Mutations in a minibinder against RNA polymerase subunit sigma-70

The target is RNA polymerase subunit sigma-70 from Bacteroidota.

Target sequence: MKNETQQKFGNLIKENQLLILKVSRIYTSTPQDCQDLFQEIVIQIWRAFPSFKGNSKITSWMYKIAIYTALMRVRKEKSALRFQDINDISENIIQVSYEPSDDENLEKLYTAISKLNLVEKAIVMLYLDGKSYDEMEEIIGINAGNLRVKMSRIKDKLKQLV

Starting binder sequence: MSESKEFLEKMFEILMEEAEEVIKRNRGNPKYSEDVEELMSLMIRLELAMEEGDPELAKEVMKEMEELIKKLEQ

Here is the predicted structure of the unmutated complex.
Amino acid sequence: MKNETQQKFGNLIKENQLLILKVSRIYTSTPQDCQDLFQEIVIQIWRAFPSFKGNSKITSWMYKIAIYTALMRVRKEKSALRFQDINDISENIIQVSYEPSDDENLEKLYTAISKLNLVEKAIVMLYLDGKSYDEMEEIIGINAGNLRVKMSRIKDKLKQLV
Amino acid sequence: MSESKEFLEKMFEILMEEAEEVIKRNRGNPKYSEDVEELMSLMIRLELAMEEGDPELAKEVMKEMEELIKKLEQ
């Protein structure tokens, strides 16, 4: 029999898998990296779960952890590349080997989002998930007015990519 | 003009590593839950400031992070 905390956590993950998958997909470029990041985010949420006190919406709290985890992974990958023989690295194939979605328009959207920088990815992802600019500010720490301006510019960029 | 990009990047790396360690130490402890969440938010904000090449925002966020880390280590 699972203890009460493990049962609550399992339900939380089940109910919010799409949140975790969105973050995992946007910050990775292969299905394997996406799977690895998904699992890492789940672990980080589990480790933080005993400390959640309900001072914020659970989904805002989860987004914060997920984005934090994704950004730390990107930072570590950049550092590893710097410490290796970067001179031997050619511009190689970015394998676009995401699992195909059932919707070609959704795949085109993810492809366009993949070309945005890390800040723009976070903003557009939260916007498409229905977060207000005030909720976004709580999650990523960028002023809501500034987010509104950045989102307008992101929309222009996405129109050009279509 | 007095500080180089290289100095800022070194301070960024040191502070991010220190903050991550503080988070690992405290993330399961309800007593510090609000401070840990705030530190995560500051780390996200700092990463984004560095990516956008905004050194004044980055320095401001670093000051906030240092104050919070000091608080958590008391």
């Amino acid at each position: 029999m699972k203890n009460e905390t493990q049962q609550k956590f399992g339900n939380l993950i089940k109910e919010n898998q799409l949140l975790i998958l969105k973050v995992s997909r946007i910050y990775t470029s292969t299905p394997q990296d996406c799977q690895d990041l998904f699992q890492e985010i789940v672990i980080q949420i589990w480790r933080a779960f005993p400390s959640f006190k309900g001072n914020s919406k659970i989904t805002s709290w989860m987004y914060k952890i997920a984005i934090y985890t994704a950004l730390m992974r990107v930072r570590k990958e950049k550092s590893a590349l710097r410490f290796q023989d970067i001179n031997d690295i050619s511009e190689n194939i970015i394998q676009v080997s995401y699992e195909p979605s059932d919707d070609e328009n959704l795949e085109k959207l993810y492809t366009a989002i993949s070309k945005l920088n890390l800040v723009e990815k976070a903003i557009v992802m939260l916007y498409l998930d229905g977060k207000s600019y005030d909720e976004m500010e709580e999650i990523i720490g960028i002023n809501a007015g500034n987010l509104r301006v950045k989102m307008s510019r992101i929309k222009d960029k996405l129109k050009q990519l279509v | 003009m007095s500080e180089s990009k290289e100095f800022l990047e070194k301070m960024f790396e040191i502070l991010m590593e220190e903050a991550e360690e503080v988070i690992k130490r405290n993330r399961g402890n309800p007593k510090y839950s609000e401070d840990v969440e705030e530190l995560m938010s500051l780390m996200i904000r700092l990463e984004l400031a560095m990516e956008e090449g905004d050194p004044e925002l980055a320095k401001e966020v670093m000051k906030e992070m240092e104050e919070l880390i000091k608080k958590l280590e008391q």

All structures and binding outcomes here are computed by a model, and none is measured.

1. Per the model, E13D leaves binding about level with the starting design, which remains the working design. In the binder's first helix, E13 forms a salt bridge with target R82, whereas the shorter aspartate only grazes target R75. That bridge appears dispensable.

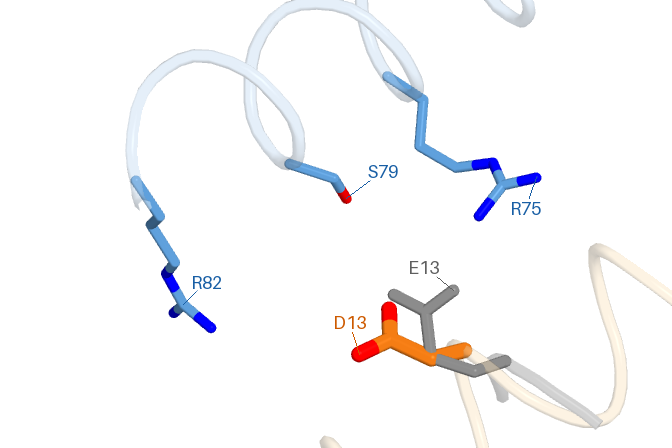
E13D with target R75, S79 and R82, showing the old side chain in gray, the new one in orange and target residues in blue. The close-ups each come from a single predicted structure, whose polar contacts are dashed; only those that persist from model to model count as bonds in the text.

2. Under R27E+E34S, interaction with the target is predicted to be essentially unaffected, and the candidate is set aside. In the binder's loop, R27 hydrogen-bonds to target Q44 but lies against the likewise positive target R47. Glutamate gives up that bond and forms a salt bridge with R47. In the second helix, serine loses the hydrogen bond from E34 to target N55. Gains and losses may cancel, or each may be small.

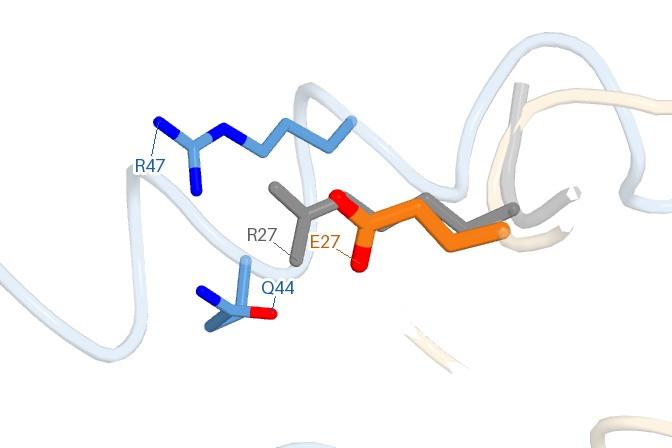
R27E with target Q44 and R47.

3. Carrying R27I, the binder is predicted to bind far better, and this candidate becomes the working design. Isoleucine gives up the bond to target Q44, rests against target R47 and A48, and keeps the backbone hydrogen bond to target S51. Elsewhere, binder E20, E37 and I44 gain contact with target M72, K64 and V119, respectively. Relief of charge repulsion probably helps, but the glutamate candidate removed it too without a net gain, suggesting that nonpolar packing also matters.

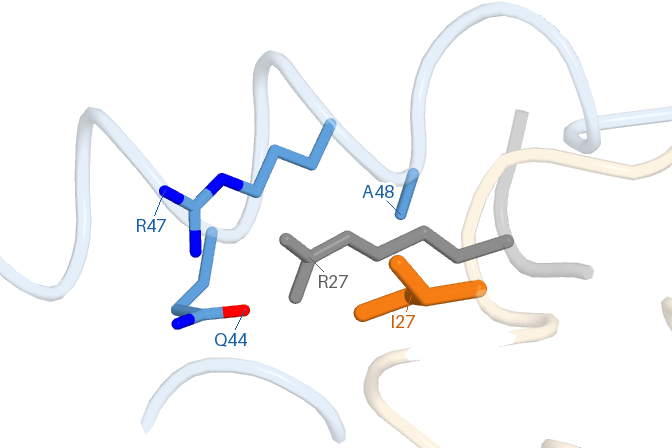
R27I with target Q44, R47 and A48.

4. Against the working design, E20S+L48V gives far weaker predicted binding and is dropped. In the first helix, serine cannot reproduce the salt bridges from E20 to target R75 and K76, or its contact with target M72. In the second, valine still meets target V119 and I142 but no longer reaches K150. Binder E51 also loses a hydrogen bond to the backbone of target L118. Either shortened side chain could be responsible.

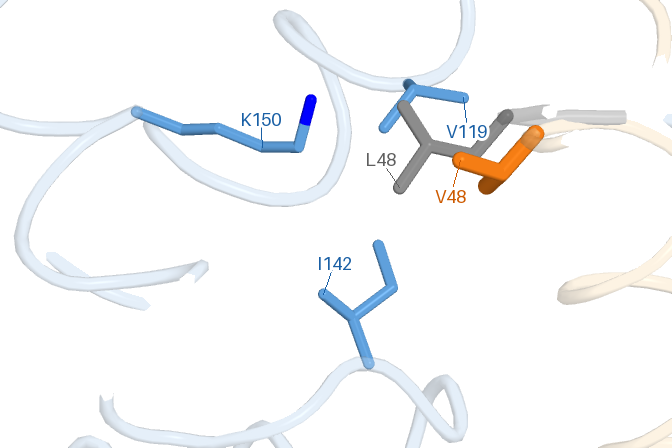
L48V with target V119, I142 and K150.

5. Modelled binding moves downward after E51Y, so the glutamate stays. From the second helix, E51 lies along target N117, L118 and V119 and hydrogen-bonds to the backbone of the latter two. Tyrosine retains only the N117 contact. A carboxylate is well suited to accepting bonds from backbone amides, an arrangement the bulky ring probably cannot match.

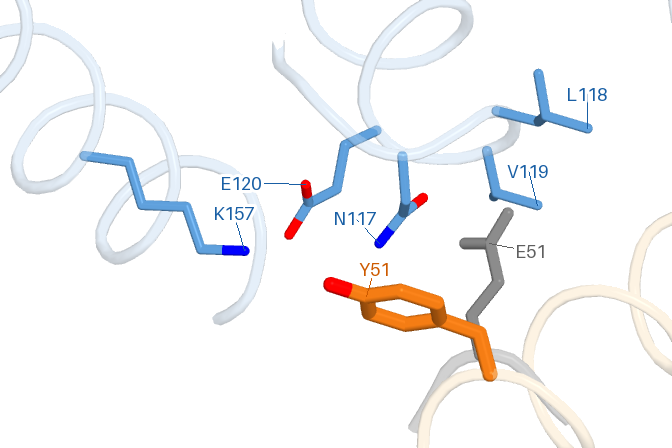
E51Y with target N117, L118, V119, E120 and K157.

6. With E52L, interaction is expected to be strongly disfavoured, and the mutation is discarded. E52, in the binder's second helix, forms a salt bridge with target K150. Leucine still touches the lysine but offers no opposing charge, which suggests that contact alone is insufficient here. Binder I44 and E47 also lose contact with target V119.

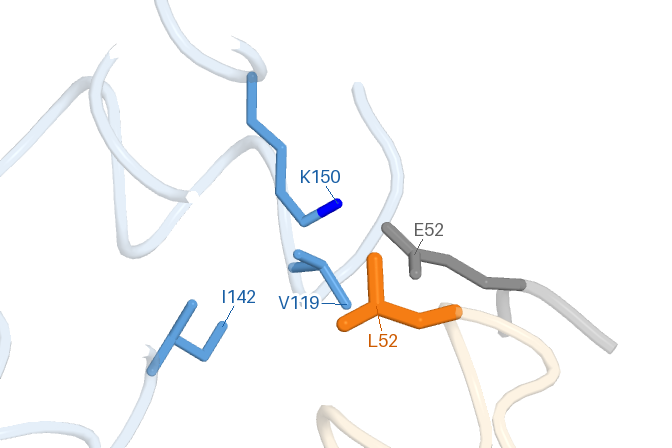
E52L with target V119, I142 and K150.

7. Bearing E52Y, the binder is predicted to bind far worse than the working design, which is retained. Tyrosine leans against target K150 and hydrogen-bonds to target E120, while binder E17 gains a salt bridge with target R75. These additions apparently cannot make up for the lost charge pair with K150 and a lost bond from binder E51 to the backbone of target V119.

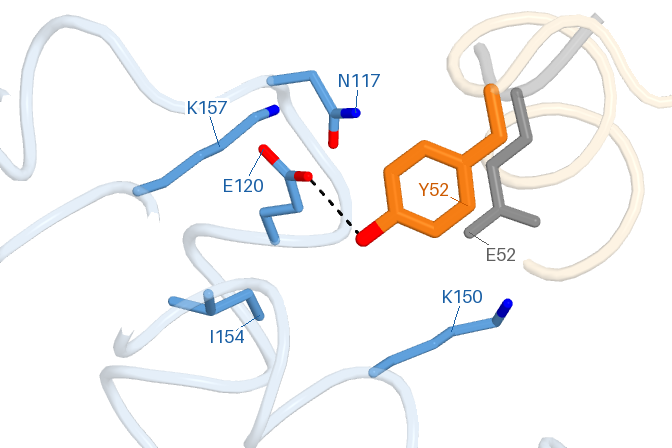
E52Y with target N117, E120, K150, I154 and K157.

8. E47M and the working design are roughly equivalent in computed binding, so the mutation is not kept. This second-helix position trades contact with target V119 for contact with target L71, a reasonable partner for methionine. Losses elsewhere, including the contact of binder M40 with target I65 and one hydrogen bond from binder E51, may offset any benefit.

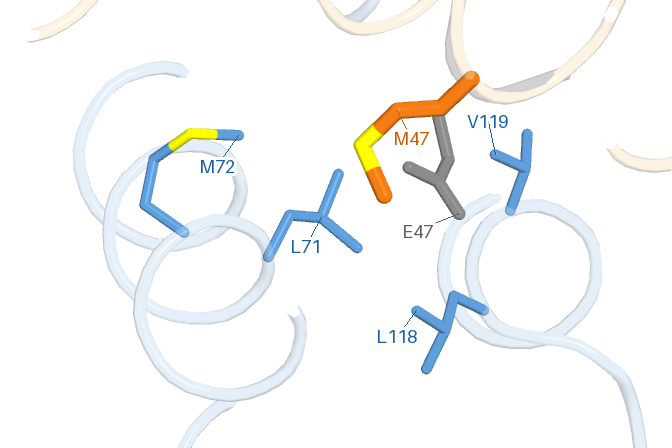
E47M with target L71, M72, L118 and V119.

9. According to the model, binding falls after F12Y+L48I, and neither mutation is adopted. In the first helix, tyrosine sits against target R75 as phenylalanine does. At binder position 48, isoleucine keeps target V119 and I142 but loses K150, as valine did. Branching near the backbone may suit this site less well than leucine's shape, although neither replacement is tested alone.

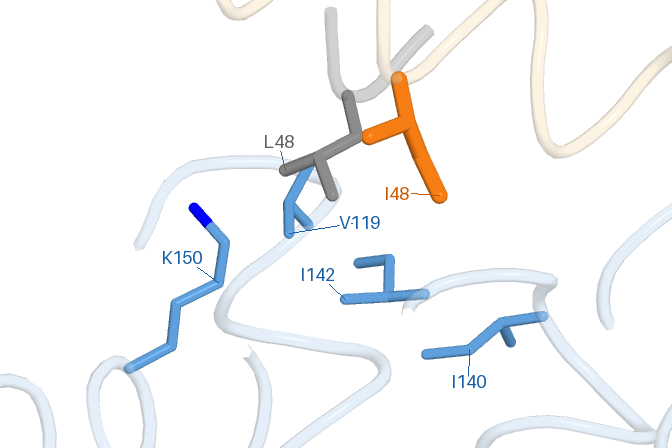
L48I with target V119, I140, I142 and K150.

10. Under G28N+E52R, interaction is predicted to be heavily disfavoured, and the working design stands. In the loop, asparagine only skims target R47, P50 and S51, as glycine does. Arginine replaces the salt bridge to target K150 with a nearby positive charge. Losing that bridge is the likelier cause, given the results for leucine and tyrosine, though a cost from replacing the flexible glycine cannot be excluded.

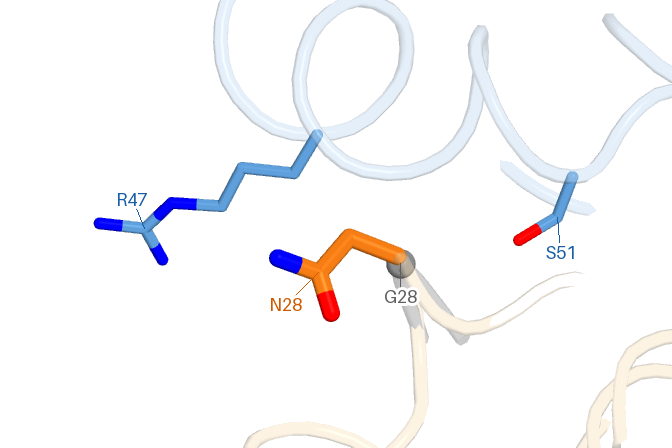
G28N with target R47 and S51.

11. Carrying I23L+E34D, the binder is expected to bind worse, and the candidate is dropped. Leucine preserves the first-helix contact of I23 with target Y68. Aspartate exchanges the hydrogen bond to target N55 for a salt bridge with target K53, while binder P30 loses its backbone bond to that lysine and binder E20 loses contact with target M72. Other contacts are gained, so the contacts do not clearly explain the decline.

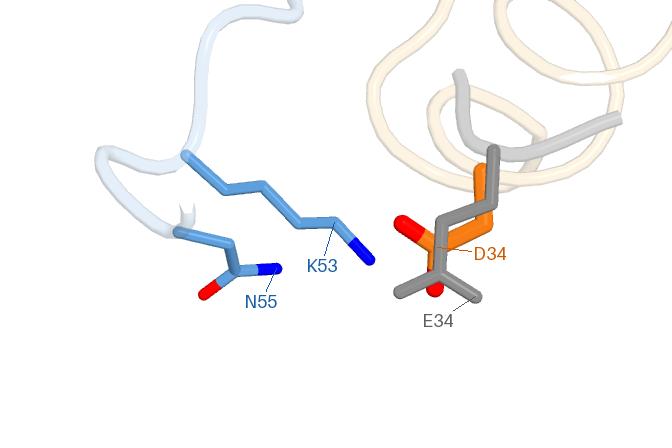
E34D with target K53 and N55.

12. Relative to the working design, G28S+M40Q is far weaker in predicted binding and is not retained. Serine adds a hydrogen bond from the loop to the backbone of target R47. In the second helix, M40 nestles among target K64, I65 and Y68, whereas glutamine keeps only Y68. Placing a polar amide on this largely nonpolar surface is a plausible cause, although both candidates that replace binder G28 fare badly.

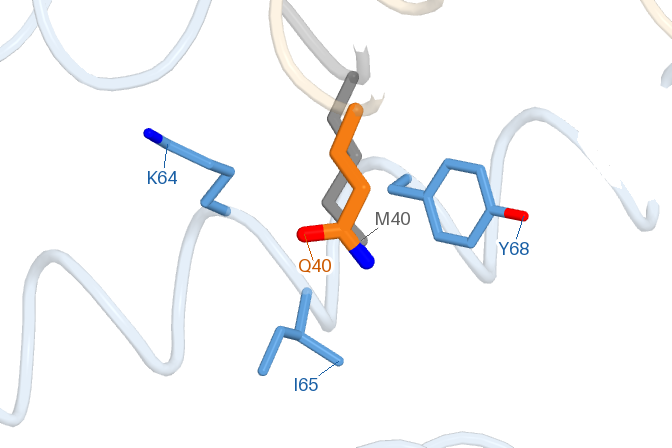
M40Q with target K64, I65 and Y68.

13. Per the model, binding moves upward after E37S+E47T, and both second-helix mutations join R27I in the working design. Serine replaces the salt bridge to target K64 with side-chain and backbone hydrogen bonds, and binder S41 also bonds to that lysine. Threonine keeps contact with target V119 and adds L118, while binder E13 gains packing against target R75. Smaller, uncharged residues may fit this face more closely, but the benefit cannot be assigned to either mutation.

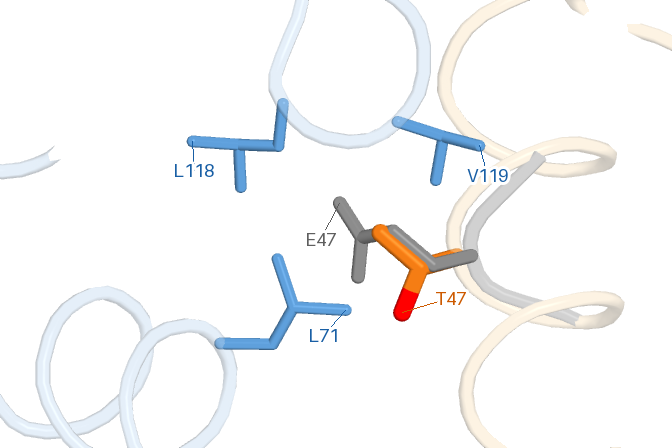
E47T with target L71, L118 and V119.

14. With N29D, interaction is expected to be largely unaffected, so the asparagine stays. Both residues make only glancing contact from the binder's loop to target S51, and the added charge appears to find no partner.

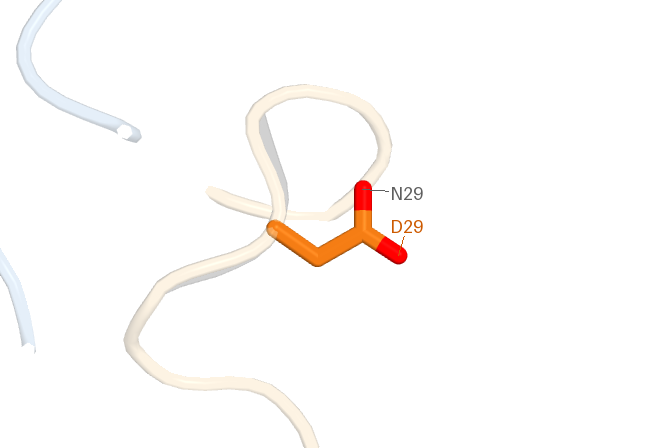
N29D, with no target residue near enough to be drawn.

15. Bearing E34D+R45Q, the binder is predicted to bind much like the working design, which is kept. Binder E34 now only brushes target N55, and aspartate again forms a salt bridge with target K53. Further along the second helix, glutamine preserves the contact of R45 with target G141 and adds a hydrogen bond to its backbone. These polar bonds may do little more than repay the cost of displacing water.

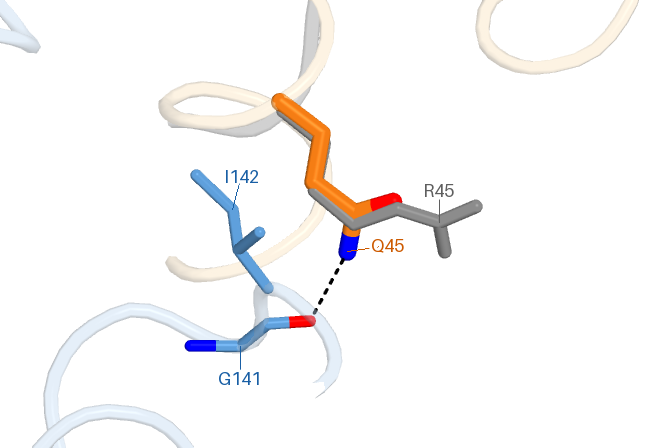
R45Q with target G141 and I142.

16. Compared with the working design, E13D+S41Q is about equivalent in modelled binding and is not carried forward. Aspartate loses the packing and salt bridge that E13 now makes with target R75. Glutamine trades the hydrogen bond from S41 to target K64 for contacts with target K64, I140 and G141 and a bond to the backbone of target E138. Binder S37 loses its backbone bond to K64, so the changes may balance.

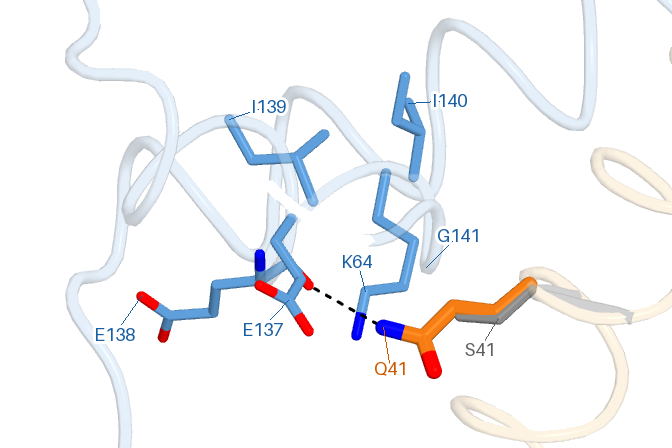
S41Q with target K64, E138, I140 and G141 and their neighbours.

The best design overall carries R27I+E37S+E47T. It is predicted to bind far better than the starting design, and its interface is modelled with confidence.

Final binder sequence: MSESKEFLEKMFEILMEEAEEVIKRNIGNPKYSEDVSELMSLMIRLTLAMEEGDPELAKEVMKEMEELIKKLEQ

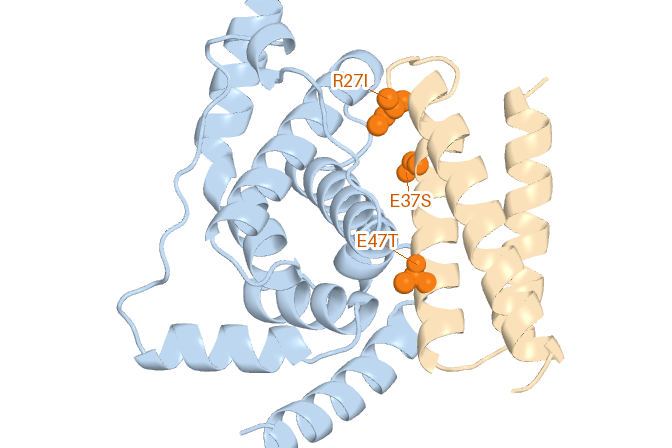
The final complex, with the target in pale blue, the binder in pale orange and the side chains of R27I+E37S+E47T as orange spheres.

The predictions favor a binder with a nonpolar residue such as isoleucine at position 27, against target R47 and A48, and with glutamates at 51 and 52, facing the target's L118 and V119 backbone and K150, respectively. Single mutations support all three preferences. Paired mutations suggest, less firmly, keeping binder M40 against target I65 and Y68, binder L48 against target V119, I142 and K150, and binder E20 beside target R75 and K76. They also favor small hydroxyl-bearing residues at binder positions 37 and 47, taken together.

The changes to avoid, by the same predictions, are removing or reversing the charge at binder position 52 and placing tyrosine at 51. A polar residue at 40, a short one at 20, valine or isoleucine at 48, and replacement of G28 are also suspect. Binder positions 13 and 29 tolerate aspartate, and candidates adding polar bonds from 34 or 45 bring no net predicted gain.